Substitutions in a minibinder against a Death-on-curing family protein

The binder covered a largely helical surface of the Death-on-curing family protein from Actinomyces. Aromatic and other nonpolar side chains made up much of this surface, which extended onto neighbouring strand and loop segments and included several charged residues.

Target sequence: MTTDPSDKLFEFAVCYARTECSGSLISEHKLRSACGRPFQTFDGSLLHPTVVSQAAALLEGIVLAHAFDDGNKRTGWMTLIYFLACHRQTLRGISDAEGEEVVVSVVTHNLPLADFAGWIAQHLVPLTE

Starting binder, 63 residues: SDSFASDFAKAVYLALKIAYKKNDKNPDNRKKLREAFAFIERPYPDEPLYEKVKEAYEKVMSQ

Predicted structure:
């Protein structure tokens, strides 16, 4: 009945990395920690208060955790897409090159996480519209 | 570009394959899958992966 939403992110990431990237999970606890980031609270409030800030933290967490022996960036990206879909959202107006560049910028710390969340918000569209 | 619409379809397809393999009958999970498929069906009728996603969807819902 009650399913921890981080478990669904974890299952998706493991499945995607294995099937699409030939990536093996080398640290379960690091991946679970990364997948928990959207739901973290501090002093009773969400640490990441918006869907876009949660999505940004999720991508960053997965890639930097390096929980797979291969495919961490691709898996982080696709898990972000999955997370947004679970919230009835998608991204629009982004070239493949732009998407790749932004992920690299986030994980190399050349784009602050709040600015990455803003970038997601600029391209976010509701599925129902 | 629409490359992210294709990424959305890939994500839904994989989610459906996972649900089928697990024989997932949780009503909340099935509702989310139904809503995700409806999004592909309605705003992206020409999505190249549509037929694969539809086939996977029908298999899950018939379990």
């Amino acid at each position: 009945m009650t399913t921890d939403p981080s478990d669904k992110l974890f299952e998706f990431a493991v499945c995607y990395a294995r099937t699409e990237c030939s990536g093996s999970l080398i640290s379960e606890h690091k991946l679970r920690s990364a997948c928990g980031r959207p739901f973290q609270t501090f002093d009773g409030s969400l640490l990441h208060p918006t869907v876009v800030s949660q999505a940004a933290a999720l991508l960053e967490g997965i890639v930097l955790a390096h929980a797979f022996d291969d495919g961490n960036k691709r898996t982080g990206w696709m898990t972000l897409i999955y997370f947004l879909a679970c919230h009835r959202q998608t991204l629009r107006g982004i070239s493949d090159a732009e998407g790749e560049e932004v992920v690299v910028s986030v994980v190399t710390h050349n784009l602050p996480l709040a600015d990455f969340a803003g970038w997601i918000a600029q391209h976010l569209v509701p599925l129902t519209e | 570009s629409d490359s992210f619409a294709s990424d959305f379809a890939k994500a839904v397809y994989l989610a459906l394959k996972i649900a089928y393999k697990k024989n997932d009958k949780n009503p909340d999970n099935r509702k989310k899958l139904r809503e995700a498929f409806a999004f592909i069906e309605r705003p992206y009728p020409d999505e190249p992966l549509y037929e694969k996603v539809k086939e996977a969807y029908e298999k899950v819902m018939s379990q």

All structures were predicted, and each judgement of binding was computed from them rather than measured. Every round altered the parent, meaning the best binder up to that point.

1. Phe39Ile changed a residue in the binder's second helix that lay against target Thr90 and Leu127. The variant scored below the parent and was set aside. The model could not place it reliably on the target. A smaller, branched side chain may have failed to cover the surface that the ring had reached.

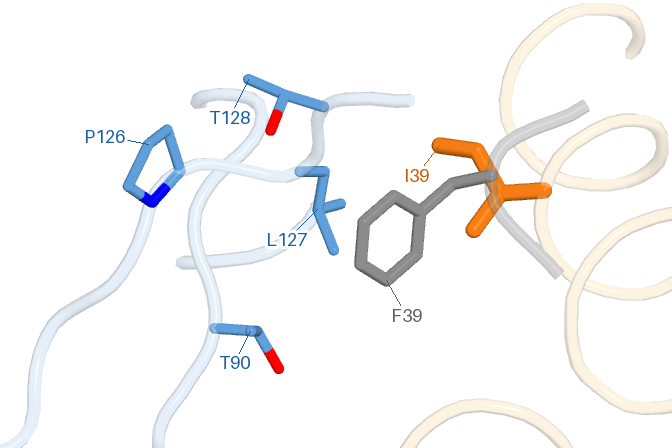
Phe39Ile near target Thr90 and Leu127, with the old side chain gray, the new one orange and target residues blue. Dashes in these pictures mark polar contacts in a single prediction; the description keeps to bonds found in a majority of the models.

2. Ser1Asn altered the binder's first residue, which grazed target Ile94 and Ser95. Predicted binding was essentially unchanged, and the parent was kept. Asn1 found no consistent partner, suggesting that this end of the chain contributed little.

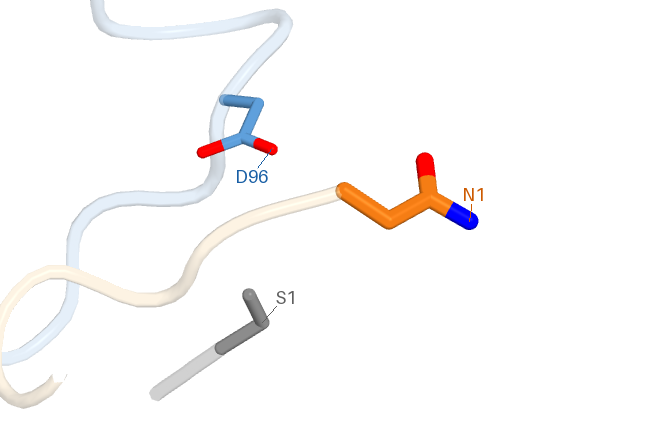
Ser1Asn with target Asp96, the parent superimposed on the variant's pose.

3. Lys22Met replaced a lysine in the first helix that formed a salt bridge with target Glu11. By the model, the variant was less likely to bind, and it was dropped. No dependable pose emerged. Methionine is similarly long and flexible but uncharged, so the lost charge pair was the probable cause.

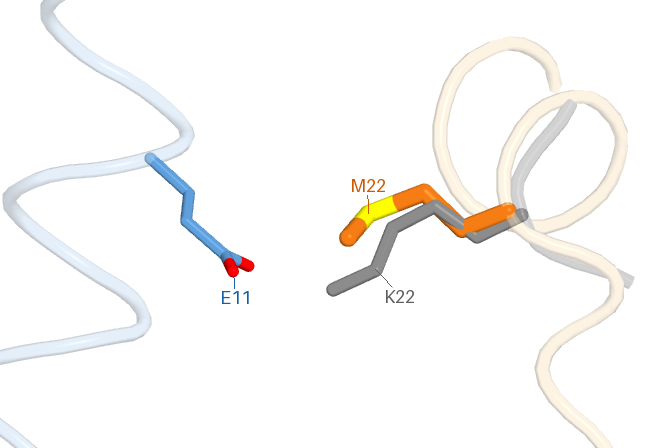
Lys22Met with target Glu11, the variant superimposed on the parent's pose.

4. Ala11Trp changed a first-helix residue resting against target Phe12. Predicted binding was weaker, so the parent stood. The variant's position on the target was uncertain, but the indole ring was probably too large for the space between the helices.

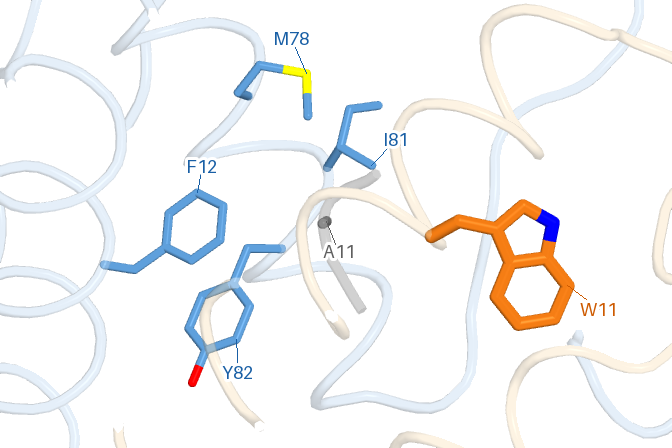
Ala11Trp, overlaid on the parent's pose, among target Phe12, Met78, Ile81 and Tyr82.

5. Phe4Thr replaced a ring near the start of the first helix that touched target Trp77 and Leu91. This variant scored far above the parent and took its place. Thr4 hydrogen-bonded to the backbone of target Leu91 and packed against Leu91 and Ile94. Elsewhere, binder Ile18 reached target Glu11 and binder Phe39 reached target Arg92, while binder Glu35 lost its packing against target Arg88. A small polar side chain probably suited this stretch of accessible backbone and let the binder settle more favorably.

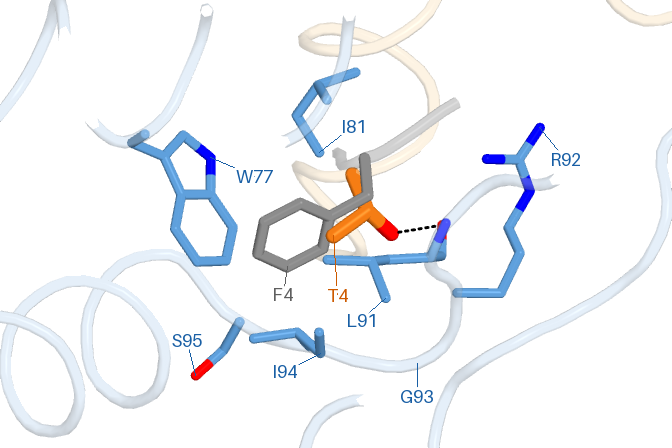
Phe4Thr with target Trp77, Leu91, Arg92 and Ile94.

6. Lys10Met and Leu14Ile were made together in the first helix. Lys10 had only brushed target Met78, whereas Leu14 sat against target Phe12, Cys15 and Tyr16. Predicted binding was stronger, and both substitutions were carried forward. Met10 packed against target Tyr16, Glu20 and Met78, and Ile14 kept the leucine's partners. Binder Ala11 gained contact with target Tyr82, although binder Lys22 lost packing against target Glu11 and binder Lys32 lost a hydrogen bond to the backbone of target Cys86. The methionine's broader packing was a plausible reason, but neither substitution was tested alone.

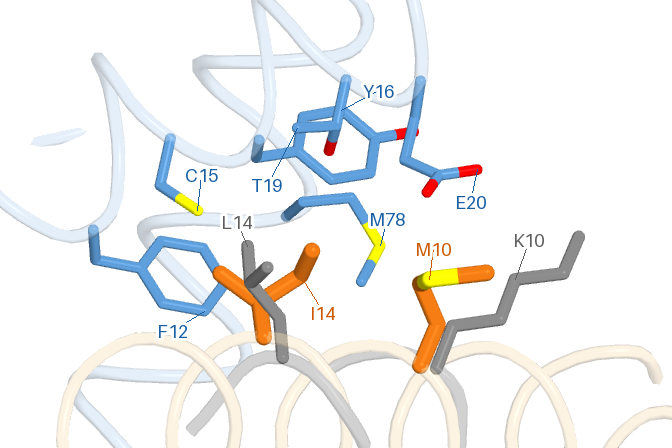
Lys10Met and Leu14Ile with target Phe12, Cys15, Tyr16, Glu20 and Met78.

7. Lys32Leu changed a second-helix residue with no consistent target contact in this parent. The two designs scored about level, and lysine was retained. Leu32 lay against target Cys86 and Arg88, but this added packing apparently counted for little.

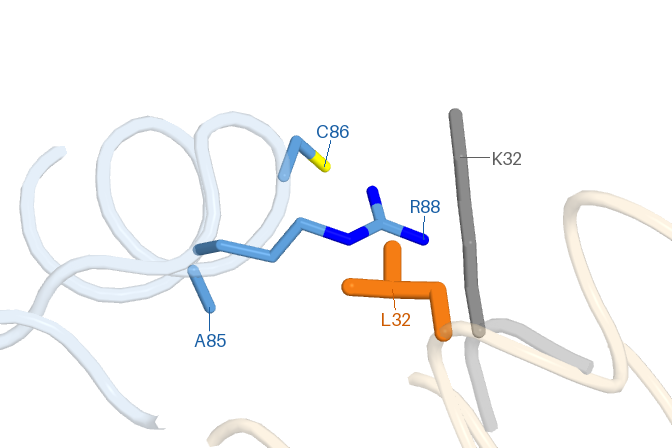
Lys32Leu with target Ala85, Cys86 and Arg88.

8. Ala11Arg replaced the alanine that now touched target Phe12 and Tyr82. The model rated the variant far less likely to bind, and it was discarded. It could not be positioned with confidence. A long, charged side chain was probably hard to accommodate in this confined, mostly nonpolar site.

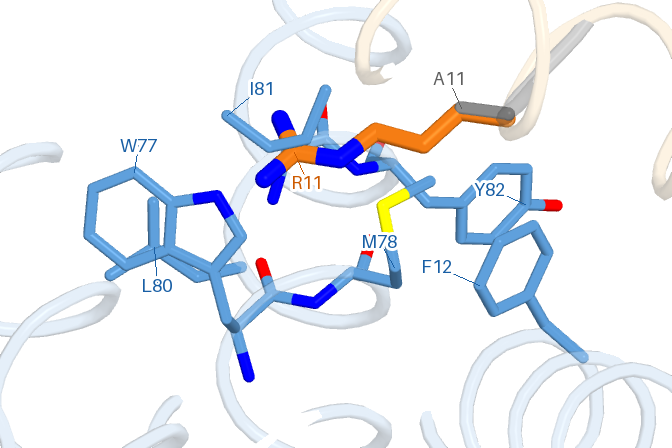
Ala11Arg, overlaid on the parent's pose, among target Phe12, Met78, Ile81 and Tyr82.

9. Asp7Phe exchanged a first-helix residue that hydrogen-bonded to target Trp77 and touched Met78. Predicted binding held steady, leaving the parent in place. Phe7 packed against target Trp77, Met78, Ile81 and Ile94. Binder Asp2 and Ser3 gained hydrogen bonds to the backbone of target Ile94, while binder Phe8 and Ala15 lost contact with target Thr90 and Tyr82, respectively. The gains and losses may have cancelled.

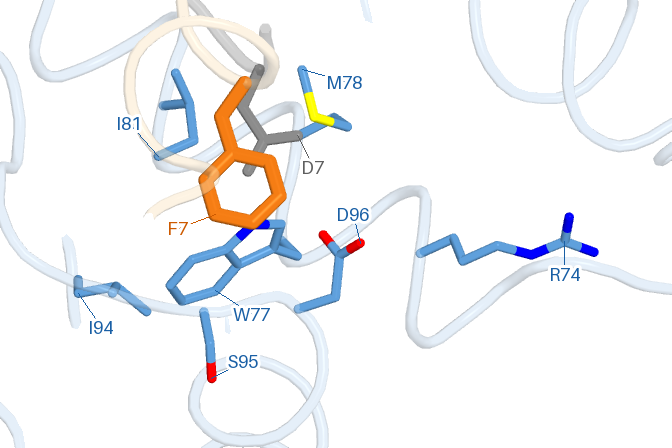
Asp7Phe with target Trp77, Met78, Ile81 and Ile94.

10. Pro43Glu altered the end of the second helix, where proline had no regular partner on the target. The variant scored above the parent and succeeded it. Glu43 formed a salt bridge with target Arg92, and binder Lys32 and Arg42 hydrogen-bonded to the backbones of target Cys86 and Leu127, respectively. The hydrogen bond from binder Thr4 disappeared, as did packing of binder Phe8 on target Ala85 and binder Ala11 on target Tyr82. The new charge pair probably helped, though removing proline may also have let the helix end adjust.

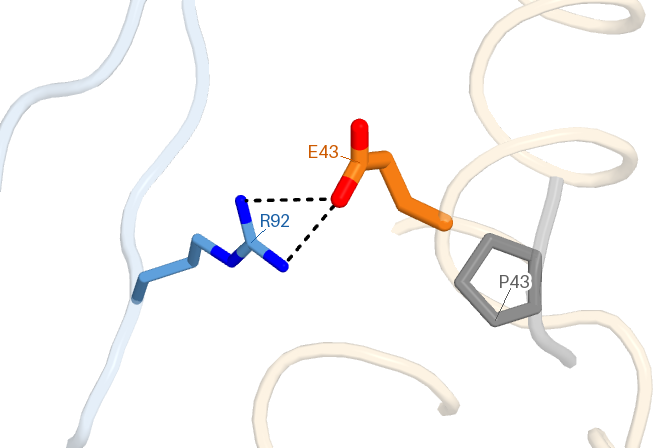
Pro43Glu with target Arg92, the parent superimposed on the variant's pose.

11. Ala9Leu enlarged a first-helix residue that made no lasting contact with the target. By the model, binding was about as likely as before, and alanine stayed. Leu9 also lacked a partner, presumably because the position faced away from the interface.

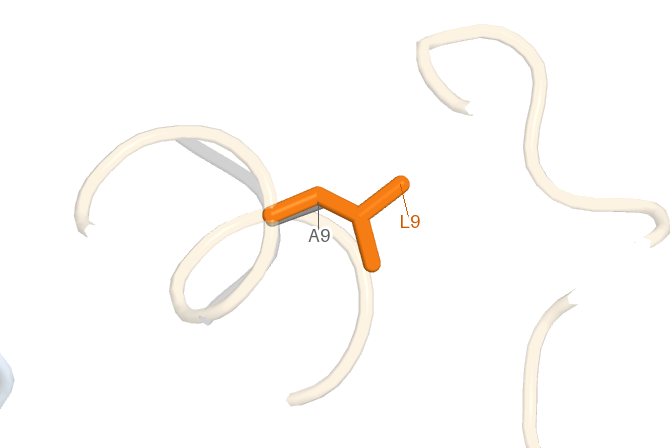
Ala9Leu, with no target residue near enough to be drawn.

12. Tyr44Phe removed the hydroxyl from a binder loop residue in glancing contact with target Arg92. The variant scored on a par with the parent and was not adopted. Phe44 packed against that arginine, and binder Ser3 met target Asp96. The hydroxyl thus appeared dispensable, and the extra contacts of little value.

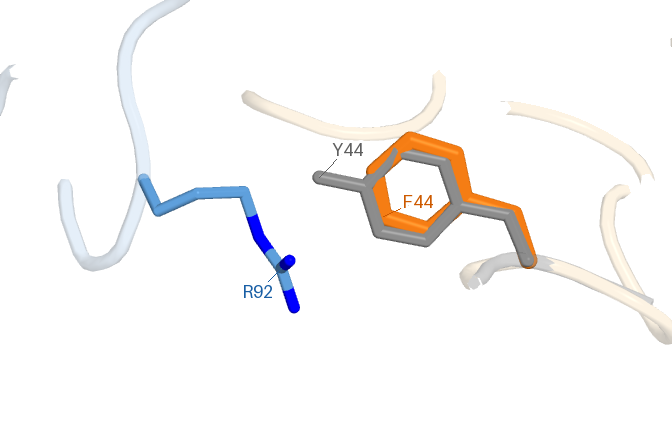
Tyr44Phe beside target Arg92.

13. Ala36Arg lengthened a second-helix residue that lightly touched target Leu127. There was no clear change in predicted binding, and the parent remained. Arg36 lay against target Ala85, and binder Ser3 against target Asp96. Binder Lys32 lost its hydrogen bond to target Cys86 and came near the like charge of target Lys8, which may have offset any gain.

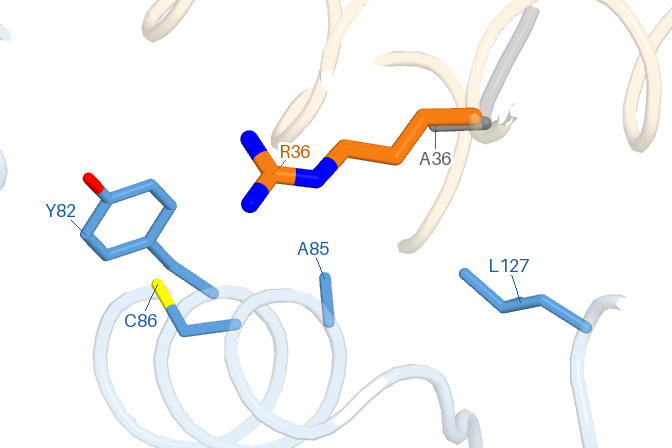
Ala36Arg with target Tyr82, Ala85, Cys86 and Leu127.

14. Phe8Tyr and Glu35Asp were combined. In the first helix, Phe8 had contacted target Thr90 and Leu127; in the second, Glu35 had formed a salt bridge with target Arg88 and touched Thr128. The pair scored below the parent, and neither was kept. Tyr8 packed against target Ala85 and Leu127, while Asp35 scarcely reached Arg88. Several other contacts shifted, including the loss of binder Ala15's packing on target Tyr82. Shortening the acid probably cost a useful salt bridge, but the added hydroxyl at position 8 could also have been responsible.

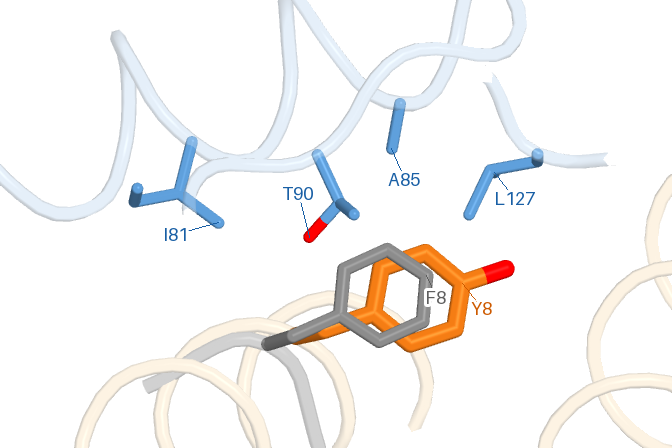
Phe8Tyr with target Ile81, Ala85, Thr90 and Leu127.

15. Ala11Val changed the alanine, which in this parent touched target Phe12 and Ile81. The model judged the variant about equally likely to bind, so the parent was retained. Val11 kept both partners and added target Met78 and Tyr82. The site seemed to have room for a small branched residue, unlike tryptophan or arginine, although the contacts did not explain why fuller packing brought no benefit.

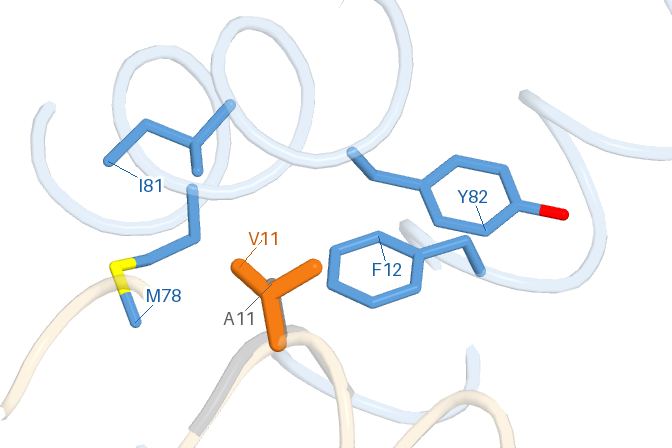
Ala11Val among target Phe12, Met78, Ile81 and Tyr82.

16. Ala36Phe placed a ring where alanine had skimmed target Leu127. Predicted binding stayed much the same, and the substitution was not carried forward. Phe36 packed against target Ala85 and Leu127, while binder Lys32 again lost its hydrogen bond to target Cys86. As with arginine here, one contact may simply have been traded for another.

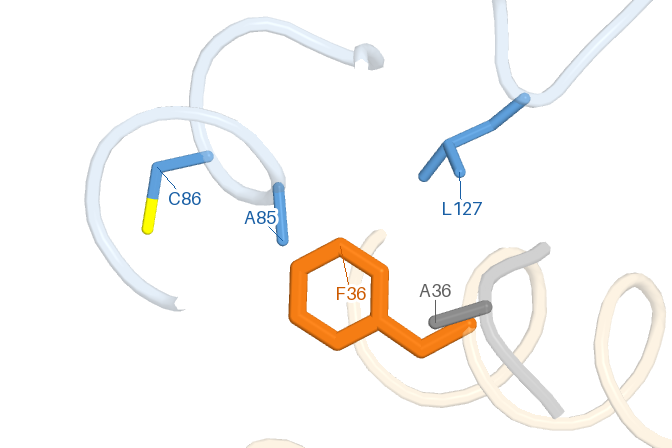
Ala36Phe with target Ala85, Cys86 and Leu127.

The best design overall was that of round 10, which carried Phe4Thr, Lys10Met, Leu14Ile and Pro43Glu and scored far above the starting binder.

Final sequence: SDSTASDFAMAVYIALKIAYKKNDKNPDNRKKLREAFAFIEREYPDEPLYEKVKEAYEKVMSQ

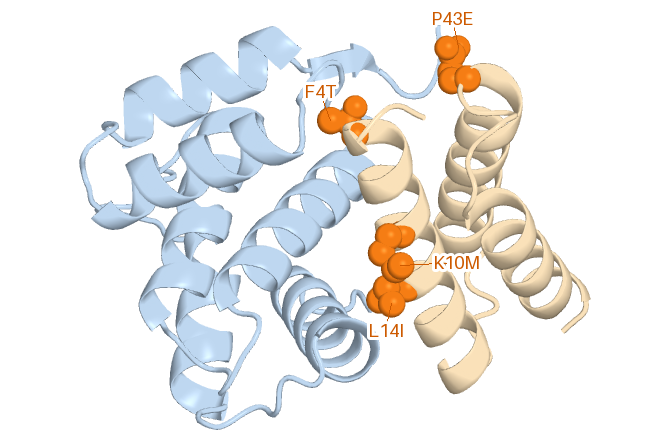
The whole final complex, with the target pale blue, the binder pale orange and side chains that differ from the start as orange spheres.

The predictions favored a binder whose first helix laid nonpolar side chains along the target's helices. Binder Met10, Ala11, Ile14, Ala15 and Ile18 together covered target Phe12, Cys15, Tyr16, Met78, Ile81 and Tyr82, with Met10 and Ile14 supported only as a pair. Position 11 called for a small residue, alanine or valine, and position 4, beside target Leu91 and Ile94, strongly favored threonine over phenylalanine. Binder Phe8 and Phe39 covered target Thr90 and Leu127, and the ring at 39 was preferred to isoleucine.

Around this core, the predictions favored long, complementary charges: binder Lys22 with target Glu11, binder Glu43 with target Arg92 and, less certainly, binder Glu35 with target Arg88. They argued against bulky or charged residues at 11, removing the charge at 22, and combining tyrosine at 8 with aspartate at 35. The substitutions tried at binder positions 1, 7, 9, 32, 36 and 44 made little difference, even where they added packing, so more contact alone did not mean stronger predicted binding.